A nanobody against a low molecular weight phosphatase family protein

The target, from Candidatus Saccharibacteria: MKVLFVCYANIGRSQMAKALYNHFTGTNDADSAGVGVDENLPNANTIGQYDGIRNYSNRIRQAMLKYYDIDISNFRRTQLQPDVLSHYDLVVNIAEKQQTPIWLRGDNVIWWDVKDPGLHKEDQVIMDARKKIDAKVKQLIEISNSDGNFKSIDDQIDKEDKNV

The starting nanobody: EVQLVESGGGLVQAGESLRLSCAASGSTIGNGPVGWYRQPPGKQREGVAAILGYGFIVYAESVKGRFAISKANAKNTVYLQMNSLRPEDTAVYYCKVLELVEFYWGQGTQVTVSS

This is the structural model for those sequences.
Amino acid sequence: MKVLFVCYANIGRSQMAKALYNHFTGTNDADSAGVGVDENLPNANTIGQYDGIRNYSNRIRQAMLKYYDIDISNFRRTQLQPDVLSHYDLVVNIAEKQQTPIWLRGDNVIWWDVKDPGLHKEDQVIMDARKKIDAKVKQLIEISNSDGNFKSIDDQIDKEDKNV
Amino acid sequence: EVQLVESGGGLVQAGESLRLSCAASGSTIGNGPVGWYRQPPGKQREGVAAILGYGFIVYAESVKGRFAISKANAKNTVYLQMNSLRPEDTAVYYCKVLELVEFYWGQGTQVTVSS
């Protein structure tokens, strides 16, 4: 199944989700993108080049190596474009609701409420995001294999009245 | 809609300094990426400096130590301080701002550095 994972900077949440989906399925069916990425900048186009405050990208890289033996250093950061949404069977928005463009909606779009670890100094926030994404990706793969309903793992239904 | 106006360009001698400004109107510069690009004569546009998500500042290797990017949120303005200018820094300089998922460009300001 072709799936697109989206977060803000395309460093943490979406990159982990892409890597884990492809790792657990043995495919390249997952891609990732961000809604706040400026591409074609010197020394910031891959995870290995982008450092961020408090060594954020390096801490994400080390978590993926430690827990999964996956090296994401060469993964590219990609700005989401609206015209690519139709290329995917499912789009998973992991970015904060206030960062989400209006056009990132549709029957094939679900939302995961995962706290942005780049806004926090504590390593535990990265570990919590990793664990939640691991569980969500495994649930997604199980639903995909059973022709299940992807809305069952959409956090938007539980938070619609509180997300302004 | 965000509108960007660059200023501060001009003709200077090698070794001198210039400060470029990029004033935004129509909206505030958010926490999204802001940056400076340049197009040298007869060449493709290239990235110079940017403030990225989570406050990461990046510079092209050719300008490290000479140029400094900053922003003043109270003035809704992005700056590029250019020190120790060289003739190869001659270009049209553009500011670029991401607001949500829309990129906005300024019209450009000419910087000419004579030897």

The site is largely loops, including target Y8 to I11, V35 to A44, and Y50 to I53, with helices alongside. All structures, gains, losses and ties described here are computational estimates, not measurements. Numbering runs sequentially along each chain, without an antibody scheme. Replacements are always in the binder, and each candidate is compared with the parent sequence, the best design so far.

Binder G32 grazes target Y8, A50 meets target L41, Y54 hydrogen-bonds to target D116 among several neighbours, and L98 touches target G36. Is G32->A/A50->D/Y54->W/L98->K predicted to bind more weakly or more strongly? More weakly, by prediction, with no reliable pose. A charge beside leucine or the missing tyrosine hydroxyl could be responsible, but the effects cannot be separated.

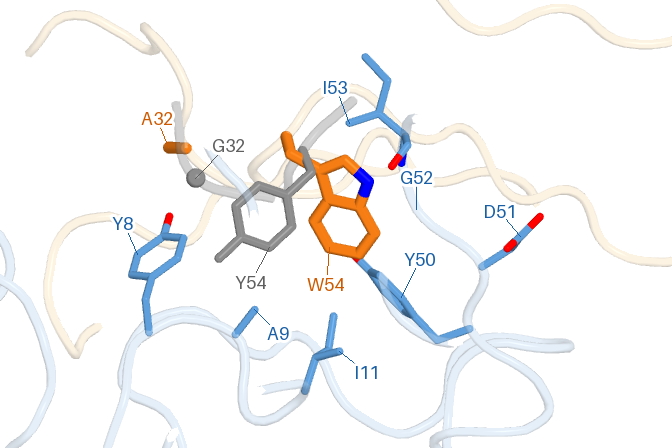
Y54->W and G32->A overlaid on the parent's pose near target Y8, A9 and I11, with old side chains gray, new ones orange and target residues blue. These views use one predicted model apiece and draw its polar contacts as dashes; the description keeps to bonds found in a majority of the models.

Binder V34 has no steady partner, F56 lies against target Y50, D51 and G52, L98 against target G36, and V101 against target V35, P101 and W103. Is V34->M/F56->Y/L98->N/V101->A a good idea or a bad one? A good one: predicted affinity rises, and this becomes the parent sequence. Binder Y56 keeps the same neighbours, N98 hydrogen-bonds to target Q79 and the V37 backbone, and A101 pairs backbones with target V35. These polar links may explain the gain, though no replacement is isolated.

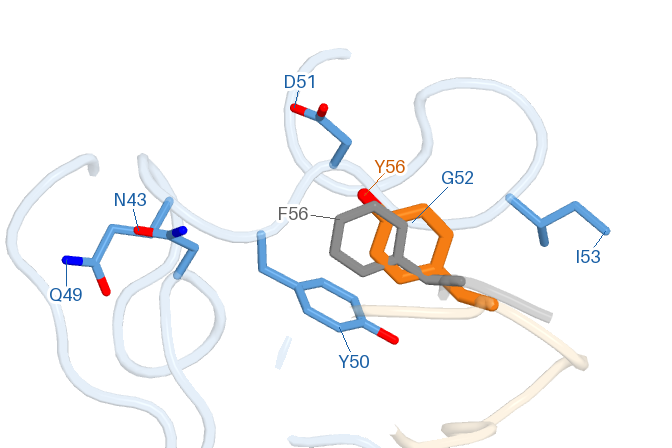
F56->Y beside target Y50, D51 and G52.

Binder Y56 now covers target Y50, D51 and G52. Is Y56->L expected to be worse at binding than the parent sequence? Yes, it is predicted to be worse. Leucine reaches the same residues, and binder G53 even gains a backbone hydrogen bond, so the contacts do not explain the drop. A flat ring may suit this loop better than a branched chain.

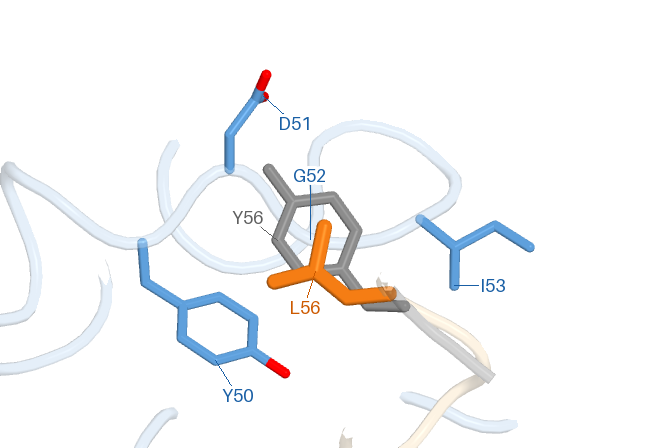
Y56->L beside target Y50 to I53.

Binder G32 skims target Y8, A50 touches target L41, N98 bonds to target V37 and Q79, and F103 rests on that same glutamine. How does G32->S/A50->P/N98->Q/F103->L compare in computed affinity? It falls far short in the prediction, and its placement is uncertain. Proline may distort the strand at position 50, or the longer amide at 98 may overshoot its partners.

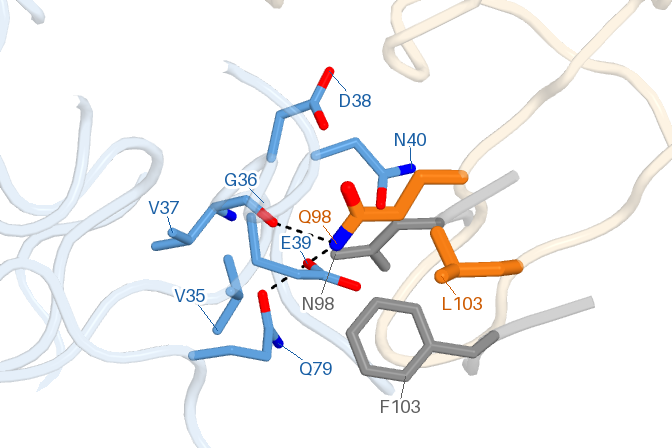
N98->Q and F103->L near target V37, D38 and Q79.

Binder Y54 bonds to target D116 amid Y8, A9, G118 and L119. Binder Y56 covers the target's Y50 loop, Y59 brushes target P42, and L100 meets target Q99. How does Y54->I/Y56->W/Y59->N/L100->R alter recognition? Modelled recognition worsens sharply, and no dependable complex emerges. Isoleucine cannot bond to the aspartate through its side chain, which is one plausible cause among several.

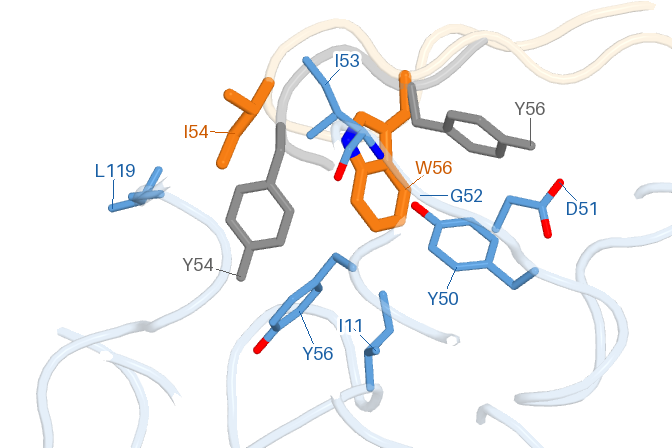
Y54->I and Y56->W overlaid on the parent's pose near target I11, Y50 and L119.

Binder Y54 engages target D116 and its surroundings, V58 touches target L41, and L100 touches target Q99. Is Y54->M/V58->I/L100->Q expected to bind more weakly or more strongly? Much more weakly, as modelled, with the pose unresolved. Methionine offers neither ring nor hydroxyl, which may matter, although the other replacements could share the blame.

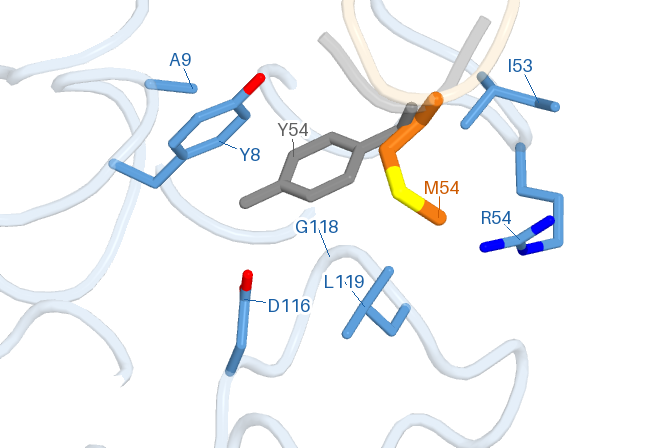
Y54->M overlaid on the parent's pose near target A9, D116 and L119.

Binder E102 makes only glancing contact with target W103. Is E102->Q a good idea or a bad one? A good one: computed affinity rises, and it is carried forward. The glutamine has no steady partner, while binder Y37 gains a hydrogen bond to the target E39 backbone and binder Y56 loses touch with target D51. Removing a negative charge may ease the approach to a site bearing several acidic residues.

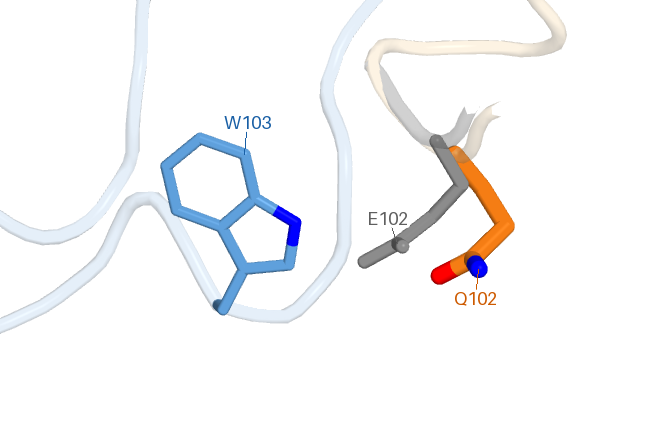
E102->Q near target W103.

Binder G32 lies just within reach of target Y8, L52 against target Y50, and L100 against target Q99. Is G32->N/L52->Y/L100->I expected to be worse at binding than the parent sequence? Yes, far worse by prediction, and it cannot be placed with confidence. A tyrosine at 52 might crowd the target's Y50, but that is only a guess.

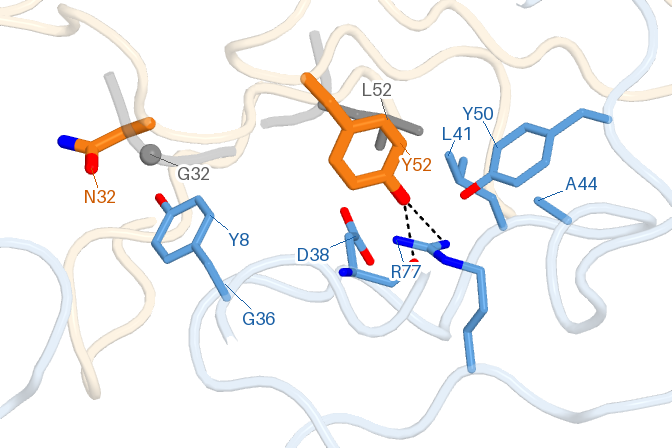
L52->Y and G32->N near target Y8, L41 and Y50.

Binder A50 meets target L41, while A101 touches target W103 and pairs backbones with target V35. How does A50->V/A101->K compare in predicted affinity? It is expected to fall well short, and no trustworthy pose results. Both replacements enlarge an alanine at the interface, so either could hold the surfaces apart.

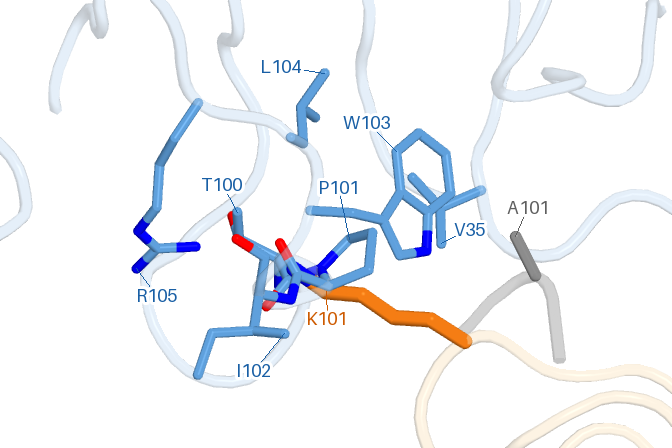
A101->K overlaid on the parent's pose near target V35, P101 and W103.

Binder P33 sits against target G36 and D38, and Y56 against target Y50, G52 and I53. How does P33->Y/Y56->Q alter recognition? Predicted recognition worsens greatly, leaving the binding mode unclear. Swapping a compact proline for a large ring may cause crowding, and glutamine gives up the aromatic face at 56.

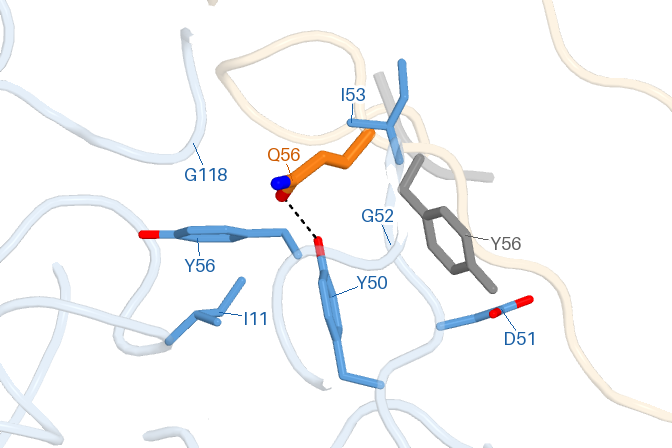
Y56->Q near target Y50, G52 and I53.

Binder V58 only brushes target P42 and A44. Is V58->M predicted to bind more weakly or more strongly? More weakly, as computed. Methionine reaches target N43, A44 and Y50, but binder Y37 loses its bond to the target E39 backbone. The longer chain may nudge the binder out of position, so added contact need not help.

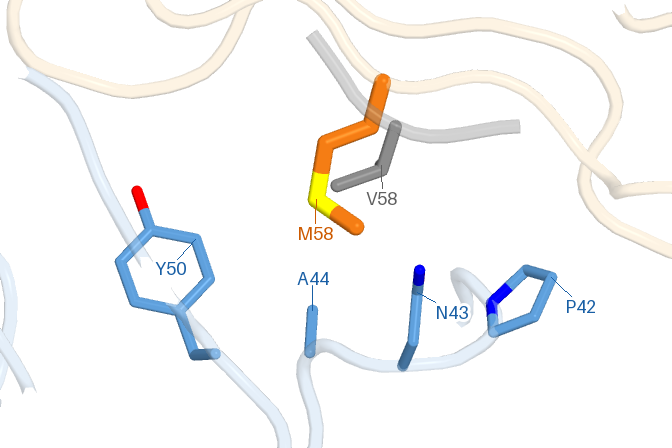
V58->M beside target P42, N43, A44 and Y50.

Binder A50 touches target L41, and N98 bonds to target Q79 and the V37 backbone. Is A50->M/N98->Y a good idea or a bad one? A bad one: predicted binding drops steeply, with no convincing pose. Both side chains grow where room may be scarce, and tyrosine is unlikely to reproduce the short amide's bonds.

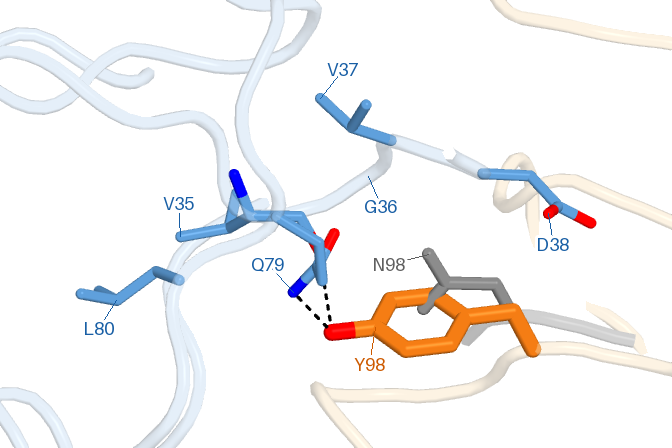
N98->Y near target V37, D38 and Q79.

Binder G53 grazes target Y8, and K96 forms a salt bridge with target D38. Is G53->P/K96->R expected to be worse at binding than the parent sequence? No, it is predicted to be better, and it takes over as parent. Proline nestles against target Y8 and A9 and makes a backbone hydrogen bond to target Y50, while arginine keeps the bridge. Proline may both fill space and stiffen CDR2, though its share is not isolated.

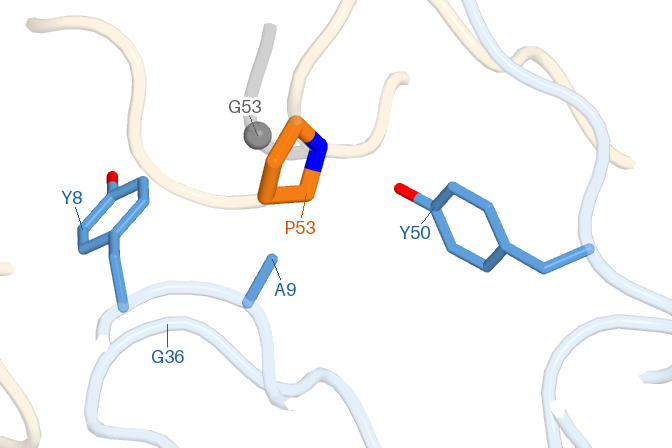
G53->P beside target Y8, A9 and Y50.

Binder T28, in CDR1, has no lasting contact with the target. How does T28->S compare in modelled affinity? It matches the parent sequence closely in the prediction and is not adopted. Serine also finds no partner, so the lost methyl group probably had little to do.

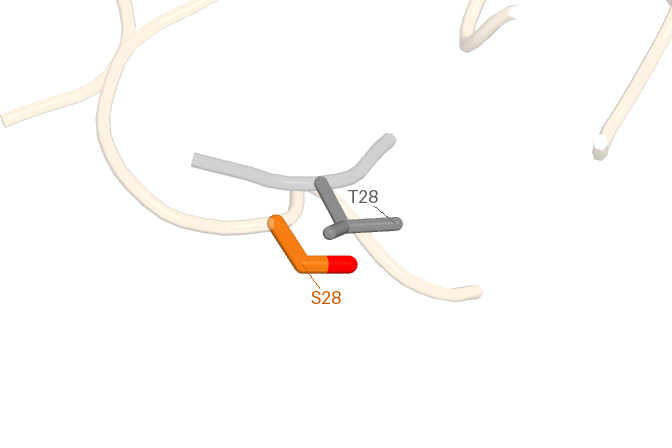
T28->S, with no target residue close enough to be drawn.

Binder L52 touches target D38 and Y50, and L100 touches target Q99 and P101. Binder Y56 now hydrogen-bonds to the backbones of target N43 and Q49. How does L52->M/Y56->M/L100->P alter recognition? Computed recognition deteriorates badly, and the pose is unsettled. Methionine at 56 cannot supply the hydroxyl's bonds, and proline may bend CDR3 unfavorably.

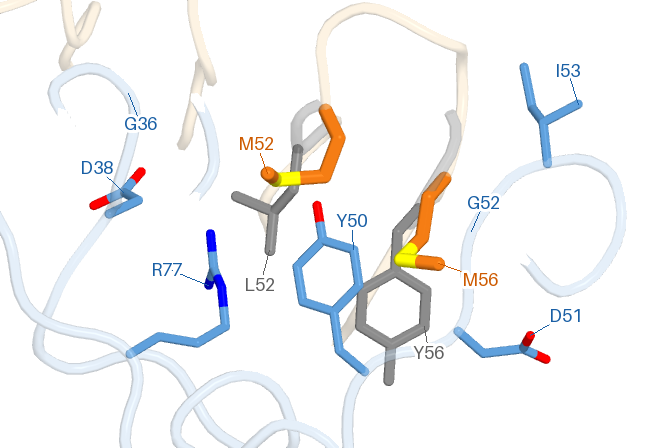
Y56->M and L52->M overlaid on the parent's pose near target D38, Y50 and D51.

Binder P33 meets target G36 and D38, L52 meets target D38 and Y50, Y56 bonds to target N43 and Q49, and L100 meets target Q99 and P101. Is P33->A/L52->I/Y56->F/L100->S expected to bind more weakly or more strongly? Far more weakly, by prediction. Alanine loses target G36, isoleucine loses target D38, and phenylalanine stays on the loop without the hydrogen bonds. Binder N98 also loses a bond to the target V35 backbone. Serine's new bond to the target Q99 backbone apparently cannot compensate.

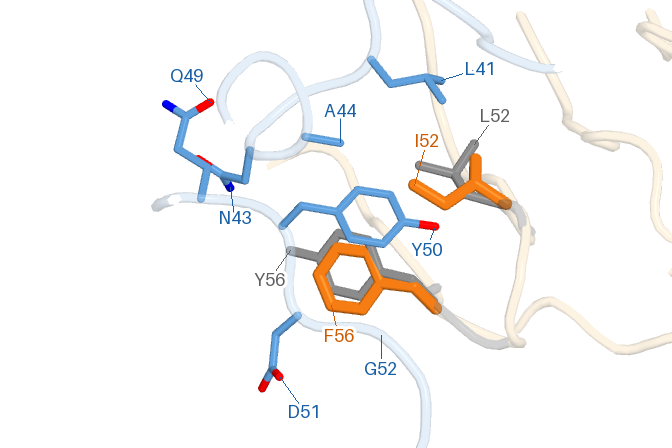
Y56->F and L52->I near target N43, Q49 and Y50.

Binder G30 has no steady partner, G32 skims target Y8, and R96 bridges to target D38. Is G30->S/G32->L/R96->K a good idea or a bad one? A good one: expected affinity rises, and all three are kept. Their own contacts hardly change and do not explain the gain. Elsewhere, binder N98 gains a bond to target D38 and L100 reaches target V35, while bonds to the target's V37 and E39 backbones disappear. Replacing glycines may steady CDR1.

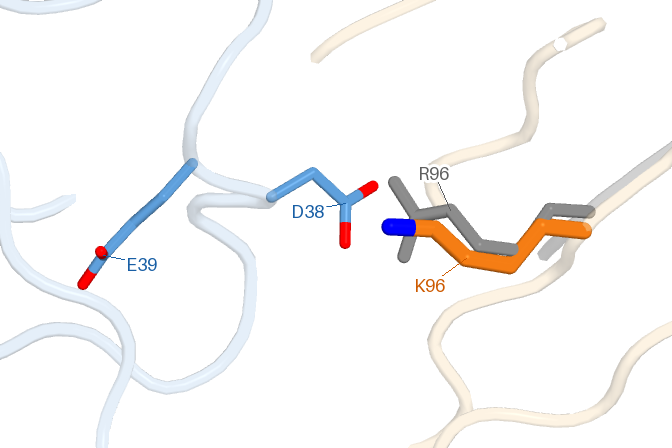
R96->K beside target D38 and E39.

Binder Y54 bonds to target D116 and the I53 backbone amid A9, I11, Y56, G118 and L119. The binder's own Y56 bonds to the backbones of target N43 and Q49. Is Y54->W/Y56->F expected to be worse at binding than the parent sequence? Yes, it is predicted to be much worse. Tryptophan retains only target L119, phenylalanine makes no hydrogen bonds, and binder Y37, A50 and L52 all lose target L41. Aromatic bulk alone seems unable to hold the arrangement that the tyrosines support.

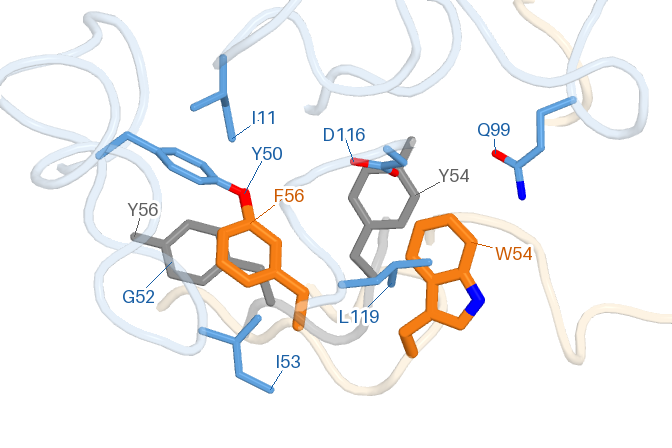
Y54->W and Y56->F near target Y50, D116 and L119, with the old binder overlaid on the new pose.

The best design carries G30->S/G32->L/V34->M/G53->P/F56->Y/L98->N/V101->A/E102->Q. It is predicted to bind far better than the start, with a confidently modelled interface.

Its sequence: EVQLVESGGGLVQAGESLRLSCAASGSTISNLPMGWYRQPPGKQREGVAAILPYGYIVYAESVKGRFAISKANAKNTVYLQMNSLRPEDTAVYYCKVNELAQFYWGQGTQVTVSS

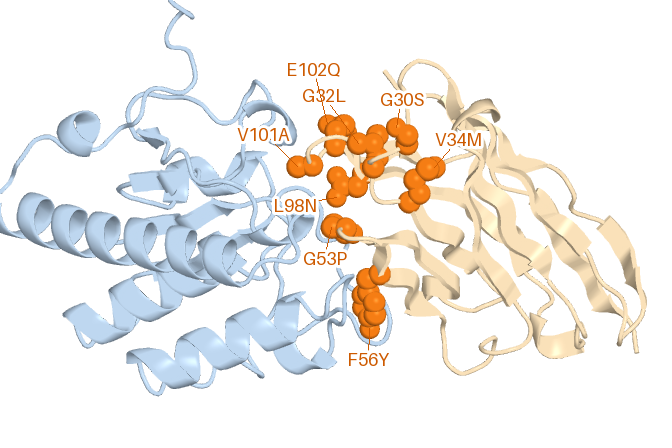
The final complex, with the target pale blue, the binder pale orange and side chains that differ from the start as orange spheres.

The predictions favor a CDR2 with tyrosine at 54, bonding to target D116 beside A9, I11 and L119, and tyrosine at 56, covering target Y50 and bonding to the N43 and Q49 backbones. Proline at 53 fits against target Y8 and A9. Binder Y37, A50, L52 and V58 gather around target L41, with a small residue apparently preferred at 50.

In CDR3, they favor a positive charge at 96 for target D38, a short amide at 98 for target V35, D38 and Q79, and neutral glutamine over glutamate at 102. Binder L100 and the small A101 lie along target V35, and F103 rests on target Q79.

They discourage giving up either CDR2 tyrosine, enlarging positions 50, 58 or 98, and placing a long, charged chain at 101. Most of these warnings come from combined replacements, and only leucine at 56 and methionine at 58 lower predicted binding in isolation.